Designing a minibinder against a DUF4352 protein

The target is a DUF4352 domain-containing protein from Mesorhizobium ephedrae.

Target sequence: MAASQPAPLKIVGAGEEVDTGRWRVAATGAGFKPADAKAAGYLDRQNLLFVRLRFTNLSAASSNAYVSVASLDLPADGLEAPTYLLARDGAMVFDLHPDMPEDVVAAWKWPEGRAVPQTLRVTFAGQLYKRRDNLYGAPGWFPADPAAAVDLPVKTVAAQ

Starting binder: MSREENRELFRRLLSGVEVASEEEMEAFFSKLSERRQRFLLRQIEKHLAAAGEDLPETKEKLMYALQQAYGYGSDLSDEAFEEEVEKQIKRYL

Modelled complex:
Amino acid sequence: MAASQPAPLKIVGAGEEVDTGRWRVAATGAGFKPADAKAAGYLDRQNLLFVRLRFTNLSAASSNAYVSVASLDLPADGLEAPTYLLARDGAMVFDLHPDMPEDVVAAWKWPEGRAVPQTLRVTFAGQLYKRRDNLYGAPGWFPADPAAAVDLPVKTVAAQ
Amino acid sequence: MSREENRELFRRLLSGVEVASEEEMEAFFSKLSERRQRFLLRQIEKHLAAAGEDLPETKEKLMYALQQAYGYGSDLSDEAFEEEVEKQIKRYL
């Protein structure tokens, strides 16, 4: 009987939906916005690497825990967490409601002087619901192994 | 200070924010424990006072920071959540 081993990382296509446990997610595109192209508020005048995502909340409660799902598979030096905006109007994303798909943009401030990749891998974290916490027995959502990754071409947005 | 008083102060301090509706801000704040509400209010008061001019931009940045901190830290201990709030505020301001 073979020893238990970590599952190989599943690679999915652009737009292909992945069930991460708490969220159904798809990444539909990636791009780079130079600082002189327009963006919403705080993000204006910033170099941004961004990923367009579709999230569906698979849990029974409204939540913003989608912020922990997508990460970039590249060196983290100089990168902070992304800011999430609704794709349709650039408004700030708050909670997403159960069973209601939403298109969002995750935007990372891109460090000055760092080369922009031609292809970007995005990894989707898994989340596991546990009926008990070992310490207190409380139910909740906990991190799990990555559910999948997707490779996306990076398209540069024209300057304004 | 009661939860009702905390809610009213939050609404007053961040009045005029455009990136979120009043309903969204209310729902966000009401999910927090009383301890976390008080901590957020102290942080908001501190940074609005330190901004010099009371700028709409500072309010917008604070709202971004608090939403991000909630996303990353809501399920953590109170101390870790408070650290996440300070981290996100520093990032945005």

Every structure and binding outcome here is computed, and none is measured in an experiment.

1. The first candidate changes the binder's F to M at position 28 and Q to N at position 67. F28, in helix 2, rests on target F94, while Q67, in helix 4, touches target M92 and F94 and hydrogen-bonds to N64 and V93. By the model, the candidate is more likely to bind, and it becomes the parent sequence. Both new residues keep those contacts, N67 bonds further with target N64, and binder M25 reaches F94. The shorter amide may fit better, though either change could be responsible.

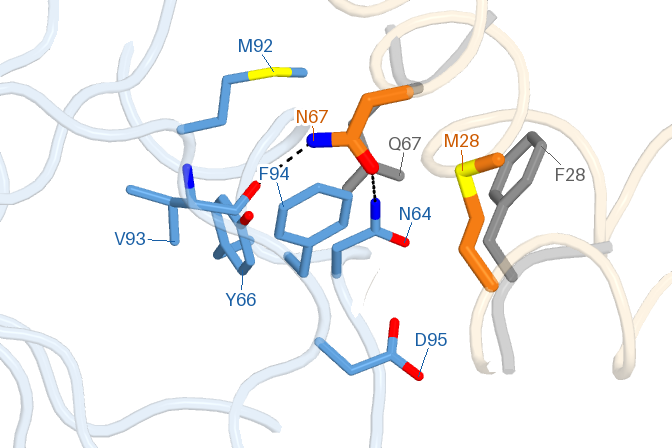
Q to N at 67 and F to M at 28, with old side chains in gray, new ones in orange, and target residues including N64, M92 and F94 in blue. These views use one predicted model apiece and draw its polar contacts as dashes; the text goes by what most predictions agree on, which may be fewer bonds.

2. Next come E to A at position 24, L to I at 66 and L to F at 93. Only E24, lying against target F94, has a steady contact. The model rates this candidate more likely to bind, so all three changes carry forward. A24 still touches F94, binder A20 meets target M92, and binder E60 bonds to the backbone of target Y42. Removing a charge beside an aromatic ring plausibly helps, but the other changes may contribute without touching the target.

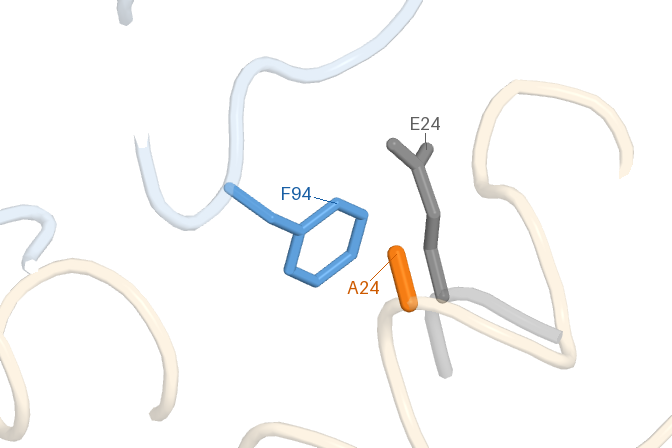
E to A at 24, beside target F94.

3. A to L at position 20 is paired with M to I at 25. Loop residue A20 touches target M92 and F94, and M25 touches F94. The result is less likely to bind, by the model. The replacements keep those contacts, but across the interface binder Y92 loses its hydrogen bond to target T83. Branched side chains here may nudge the binder out of place.

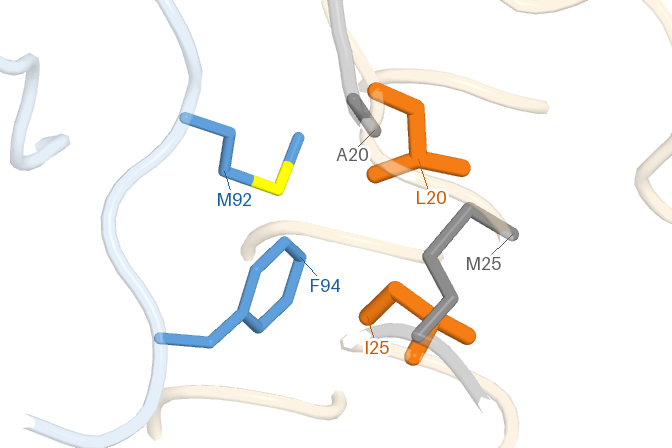
A to L at 20 and M to I at 25, with target M92 and F94.

4. This candidate takes N to S at position 67 and D to Y at 75. N67 bonds to target N64 and V93 and sits against F94, while loop residue D75 forms a salt bridge with target R22. The model finds it far less likely to bind and cannot place it reliably. Serine may be too short to bridge N67's partners, and tyrosine cannot make the salt bridge. Either loss could matter.

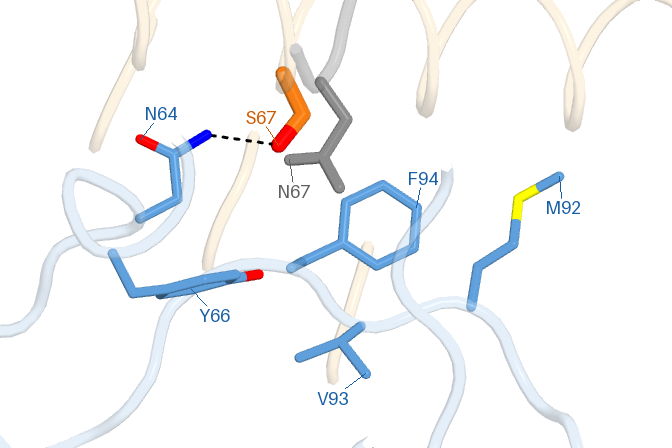
N to S at 67, near target N64, V93 and F94.

5. The changes are K to A at position 61, in helix 4, and Y to M at 92, in helix 5. Both old residues lean on target Y42, and binder Y92 also bonds to target T83. By the model, binding becomes less likely. A61 has no lasting contact, and the new methionine touches Y42 without the T83 bond. Thinner cover around Y42 is a plausible cause.

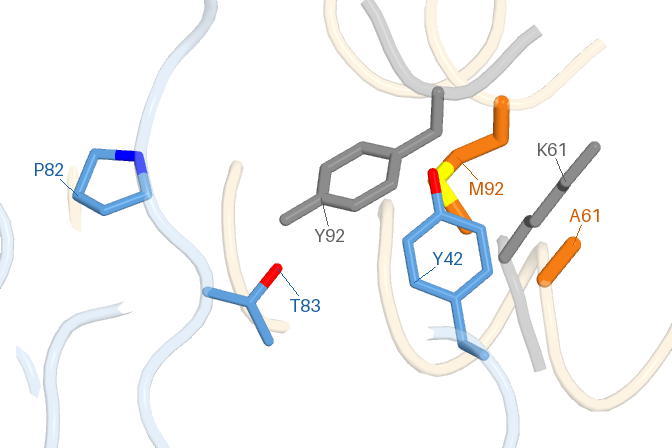
Y to M at 92 and K to A at 61, with target Y42, P82 and T83.

6. Here Y goes to H at position 72 and Y to R at 92. Y72, in helix 4, lies on target V67 and A81 and bonds to V67's backbone, while Y92 contacts target Y42 and T83. This pair is less likely to bind, the model says. H72 trades A81 for target S68, and R92 leaves Y42 for the backbone of A81 and P82. The new hydrogen bonds apparently do not repay the lost aromatic packing.

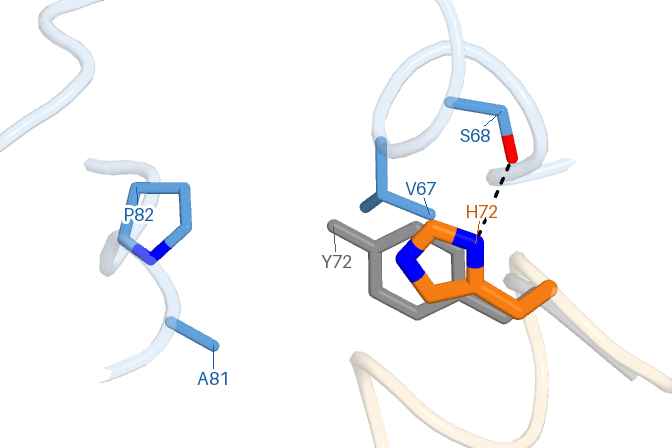
Y to H at 72, near target V67, S68, A81 and P82.

7. M to A at position 63 comes with D to K at 75. M63, in helix 4, covers target M92 and F94, and D75 pairs with target R22. By the model, the candidate is far less likely to bind, with no dependable docking position. Alanine probably leaves a hydrophobic gap, and lysine puts a positive charge near an arginine. Both candidates that replace D75 lose their placement, but each also alters a central contact, so D75's importance stays uncertain.

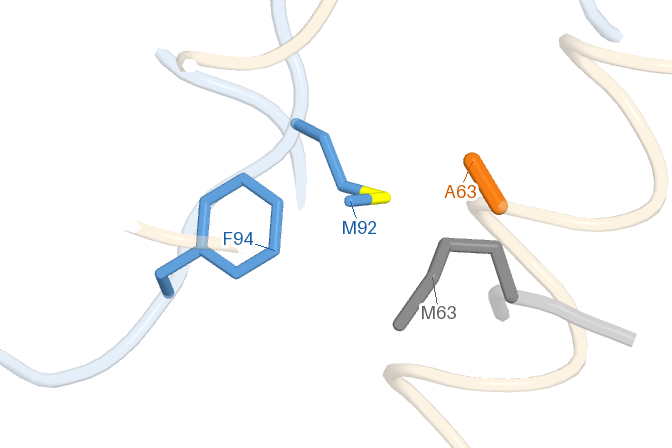
M to A at 63, with target M92 and F94.

8. This candidate carries V to L at position 19 and K to Y at 61. Loop residue V19 makes a backbone-to-backbone hydrogen bond with target M92, and K61 touches target Y42. It comes out less likely to bind in the model. Y61 still meets Y42, but L19 loses its hold and neighboring A20 leaves target M92 and F94. Leucine has the same backbone groups as valine, so the lost bond suggests that the loop has moved.

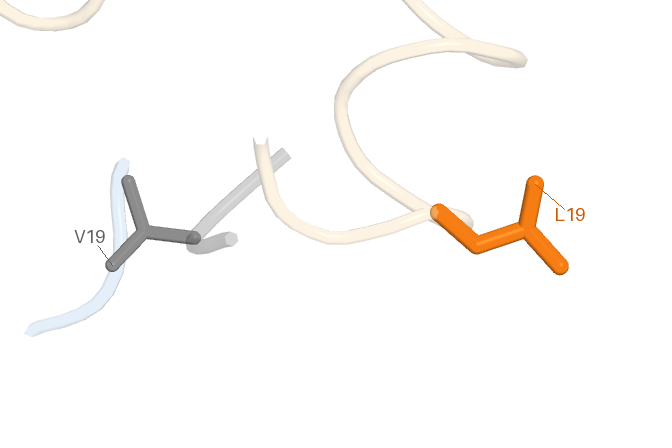
V to L at 19, with the old binder overlaid on the new pose.

9. Three helix 4 tyrosines change: Y to W at position 64, Y to F at 70 and Y to D at 72. Binder Y64 nestles among target Y42, T83, L85 and M92, Y70 touches target N64, and Y72 holds target V67 and A81. The model judges this far less likely to bind and settles on no trustworthy arrangement. Tryptophan may overfill its site, and aspartate replaces a ring with a charge beside nonpolar residues. No single change can be blamed.

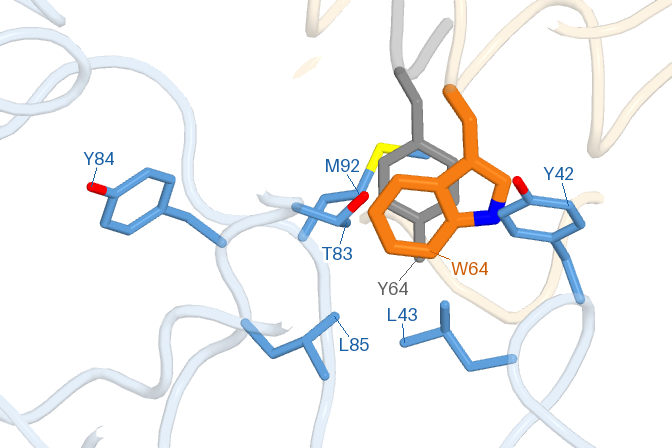
Y to W at 64, among target Y42, L43, T83, L85 and M92.

10. The only change is N to R at position 6, a helix 1 residue with no steady target contact. The candidate is more likely to bind, by the model, and becomes the parent sequence. R6 makes no steady contact either. Elsewhere, binder E57 gains a salt bridge with target R45, binder Y64 swaps target L85 for L43, and binder Y70 gains a backbone hydrogen bond with target N64. The contacts do not explain how position 6 brings this about.

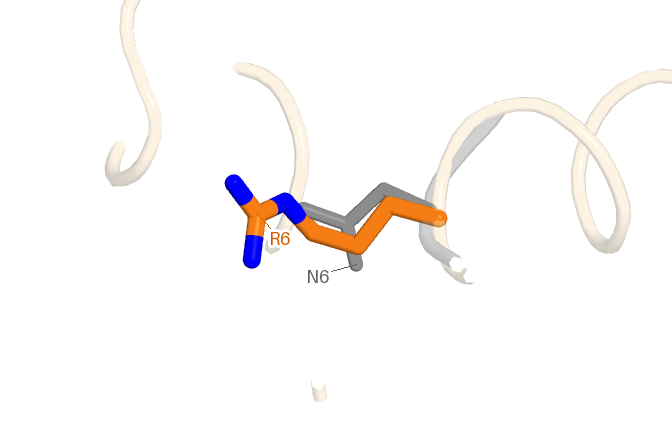
N to R at 6, with the old binder laid over the new pose.

11. Y to I at position 92 is tried alone, replacing a ring that rests on target Y42. By the model, the binder is now far less likely to bind. I92 has no stable contact, and farther away binder V19 loses its bond to target M92 while A20 and M28 leave target F94. A short, branched side chain seems unable to reach Y42 as the ring does, which may unsettle the wider interface.

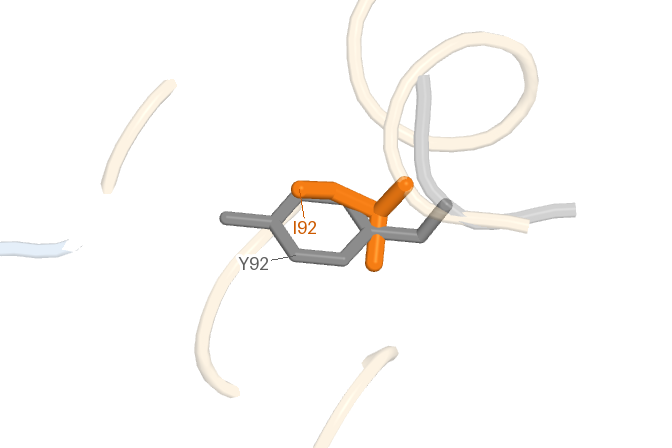
Y to I at 92, with the old binder superimposed on the new pose.

12. Two helix 4 neighbors change, E to I at position 60 and K to R at 61. E60 touches target G41 and Y42 and bonds to Y42's backbone, while K61 lies against Y42. The model makes this candidate far less likely to bind. I60 keeps only the Y42 packing, R61 merely grazes Y42, and binder E57 loses its salt bridge to target R45. Isoleucine's side chain cannot hydrogen-bond, and arginine may fit poorly despite keeping the charge.

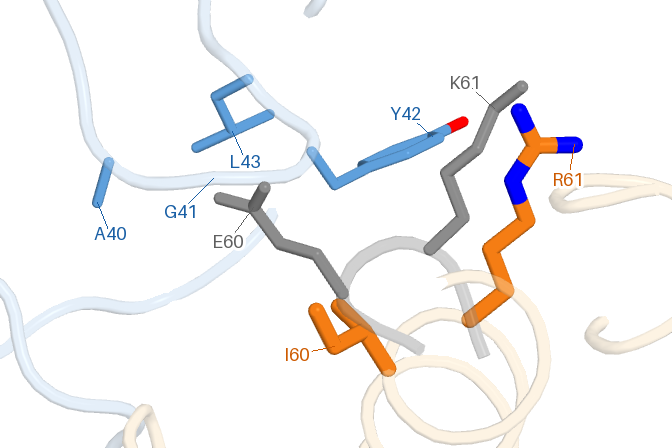
E to I at 60 and K to R at 61, beside target residues A40 through L43.

13. Y to L at position 70 accompanies R to K at 91. Y70 both touches and bonds to target N64 and D95, and R91, in helix 5, forms a salt bridge with target E80. Binding is far less likely, according to the model. L70 only brushes N64, and K91 hardly reaches E80. Leucine lacks tyrosine's length and hydroxyl, and lysine lacks arginine's broad charged tip, so either could account for the drop.

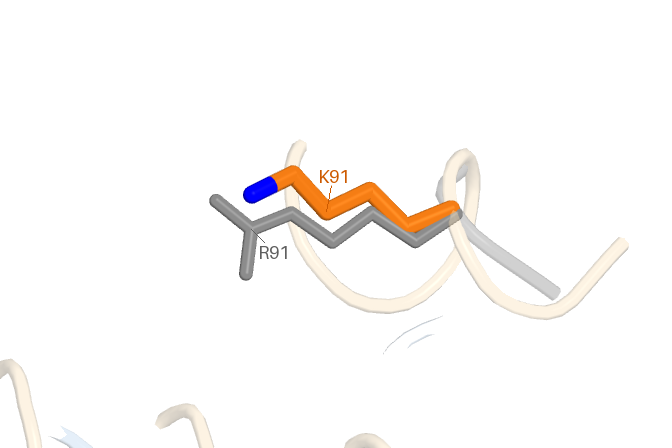
R to K at 91, with the old binder overlaid on the new pose.

14. The changes are G to N at position 71 and Y to F at 92. G71, in helix 4, has only faint contact with target N64 and V67, and Y92 rests on target Y42. By the model, this candidate is far more likely to bind, and it becomes the parent sequence. N71 sits against V67 and bonds to the backbone of target V93, F92 stays on Y42, and binder Y70 reaches target F94. Asparagine probably fills space that glycine leaves empty, though the two changes are not tested apart. The ring at 92 appears to work without its hydroxyl.

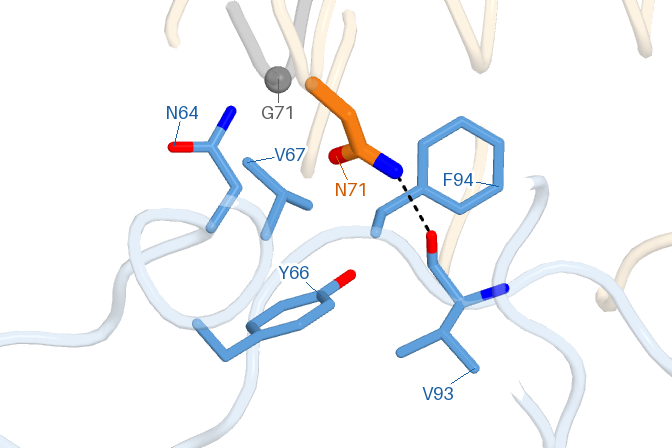
G to N at 71, near target N64, V67, V93 and F94.

15. This candidate combines A to F at position 24, M to Q at 28 and S to N at 74. A24 and M28 touch target F94, and loop residue S74 bonds to target N64. It is far less likely to bind, by the model. The binder shifts: F24 lands on target N64 and D95, Q28 barely meets N64, N74 loses contact, and V19 and A20 leave target M92. Added bulk and polarity beside F94 may push helix 2 away.

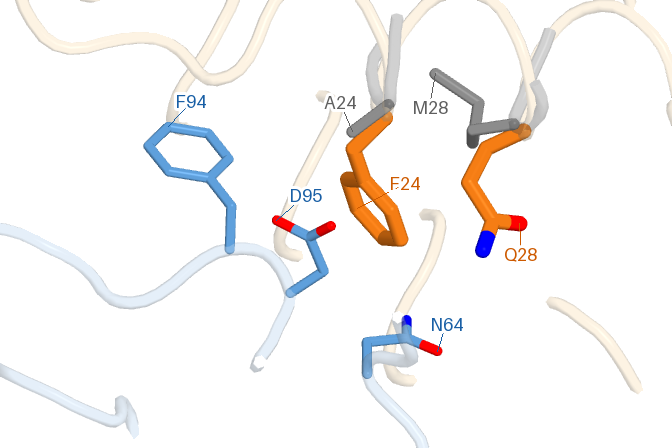
A to F at 24 and M to Q at 28, with target N64, F94 and D95 and the old binder laid onto the new pose.

16. Q to N at position 68 is paired with F to D at 92. Q68, in helix 4, bonds to the backbone of target A81, and F92 lies on target Y42. The model calls this candidate less likely to bind. N68 bonds to target T83 instead, while D92 touches and bonds to Y42 and forms a salt bridge with target K109. These polar contacts may not make up for the lost ring and A81 bond.

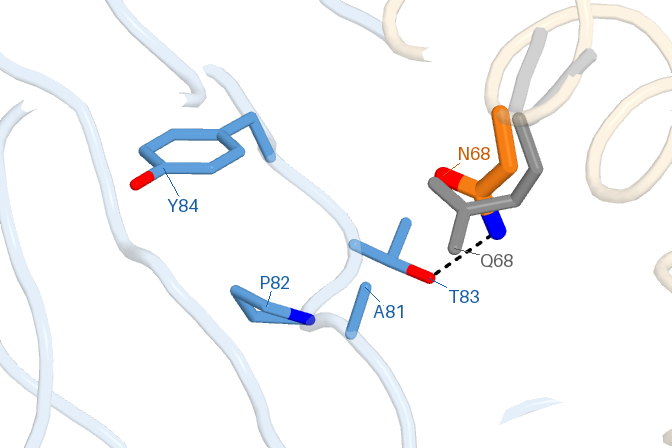
Q to N at 68, near target A81, P82, T83 and Y84.

The best design overall is candidate 14, which the model places confidently and finds far more likely to bind than the starting binder.

Final binder: MSREERRELFRRLLSGVEVASEEAMEAMFSKLSERRQRFLLRQIEKHLAAAGEDLPETKEKLMYAINQAYNYGSDLSDEAFEEEVEKQIKRFF

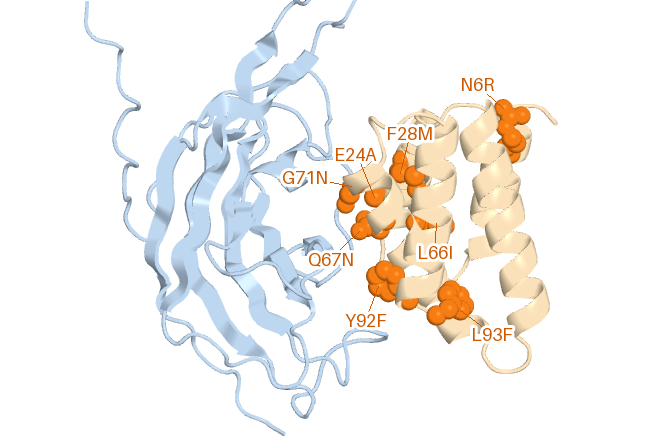
The final complex, with the target in pale blue, the binder in pale orange and side chains that differ from the start as orange spheres.

The predictions favor a close, nonpolar cover over target M92 and F94, supplied by binder V19, A20, A24, M25, M28 and M63, with small side chains at 20 and 24. Along helix 4, they favor asparagines at 67 and 71, which bond to the backbone of target V93, glutamine at 68, and tyrosines at 64, 70 and 72. Target Y42 is best served by an aromatic ring at binder position 92, together with E60 and K61. Around the edge, the favored design pairs binder R91 with target E80 and binder K31 with target D95.

The clearest thing to avoid is isoleucine at 92, the only unfavorable change tested alone. Less certainly, because these changes come in groups, the predictions discourage adding bulk at 19, 20, 24 or 64, trimming 63 or 67, replacing D75, and trading aromatic packing for polar contacts.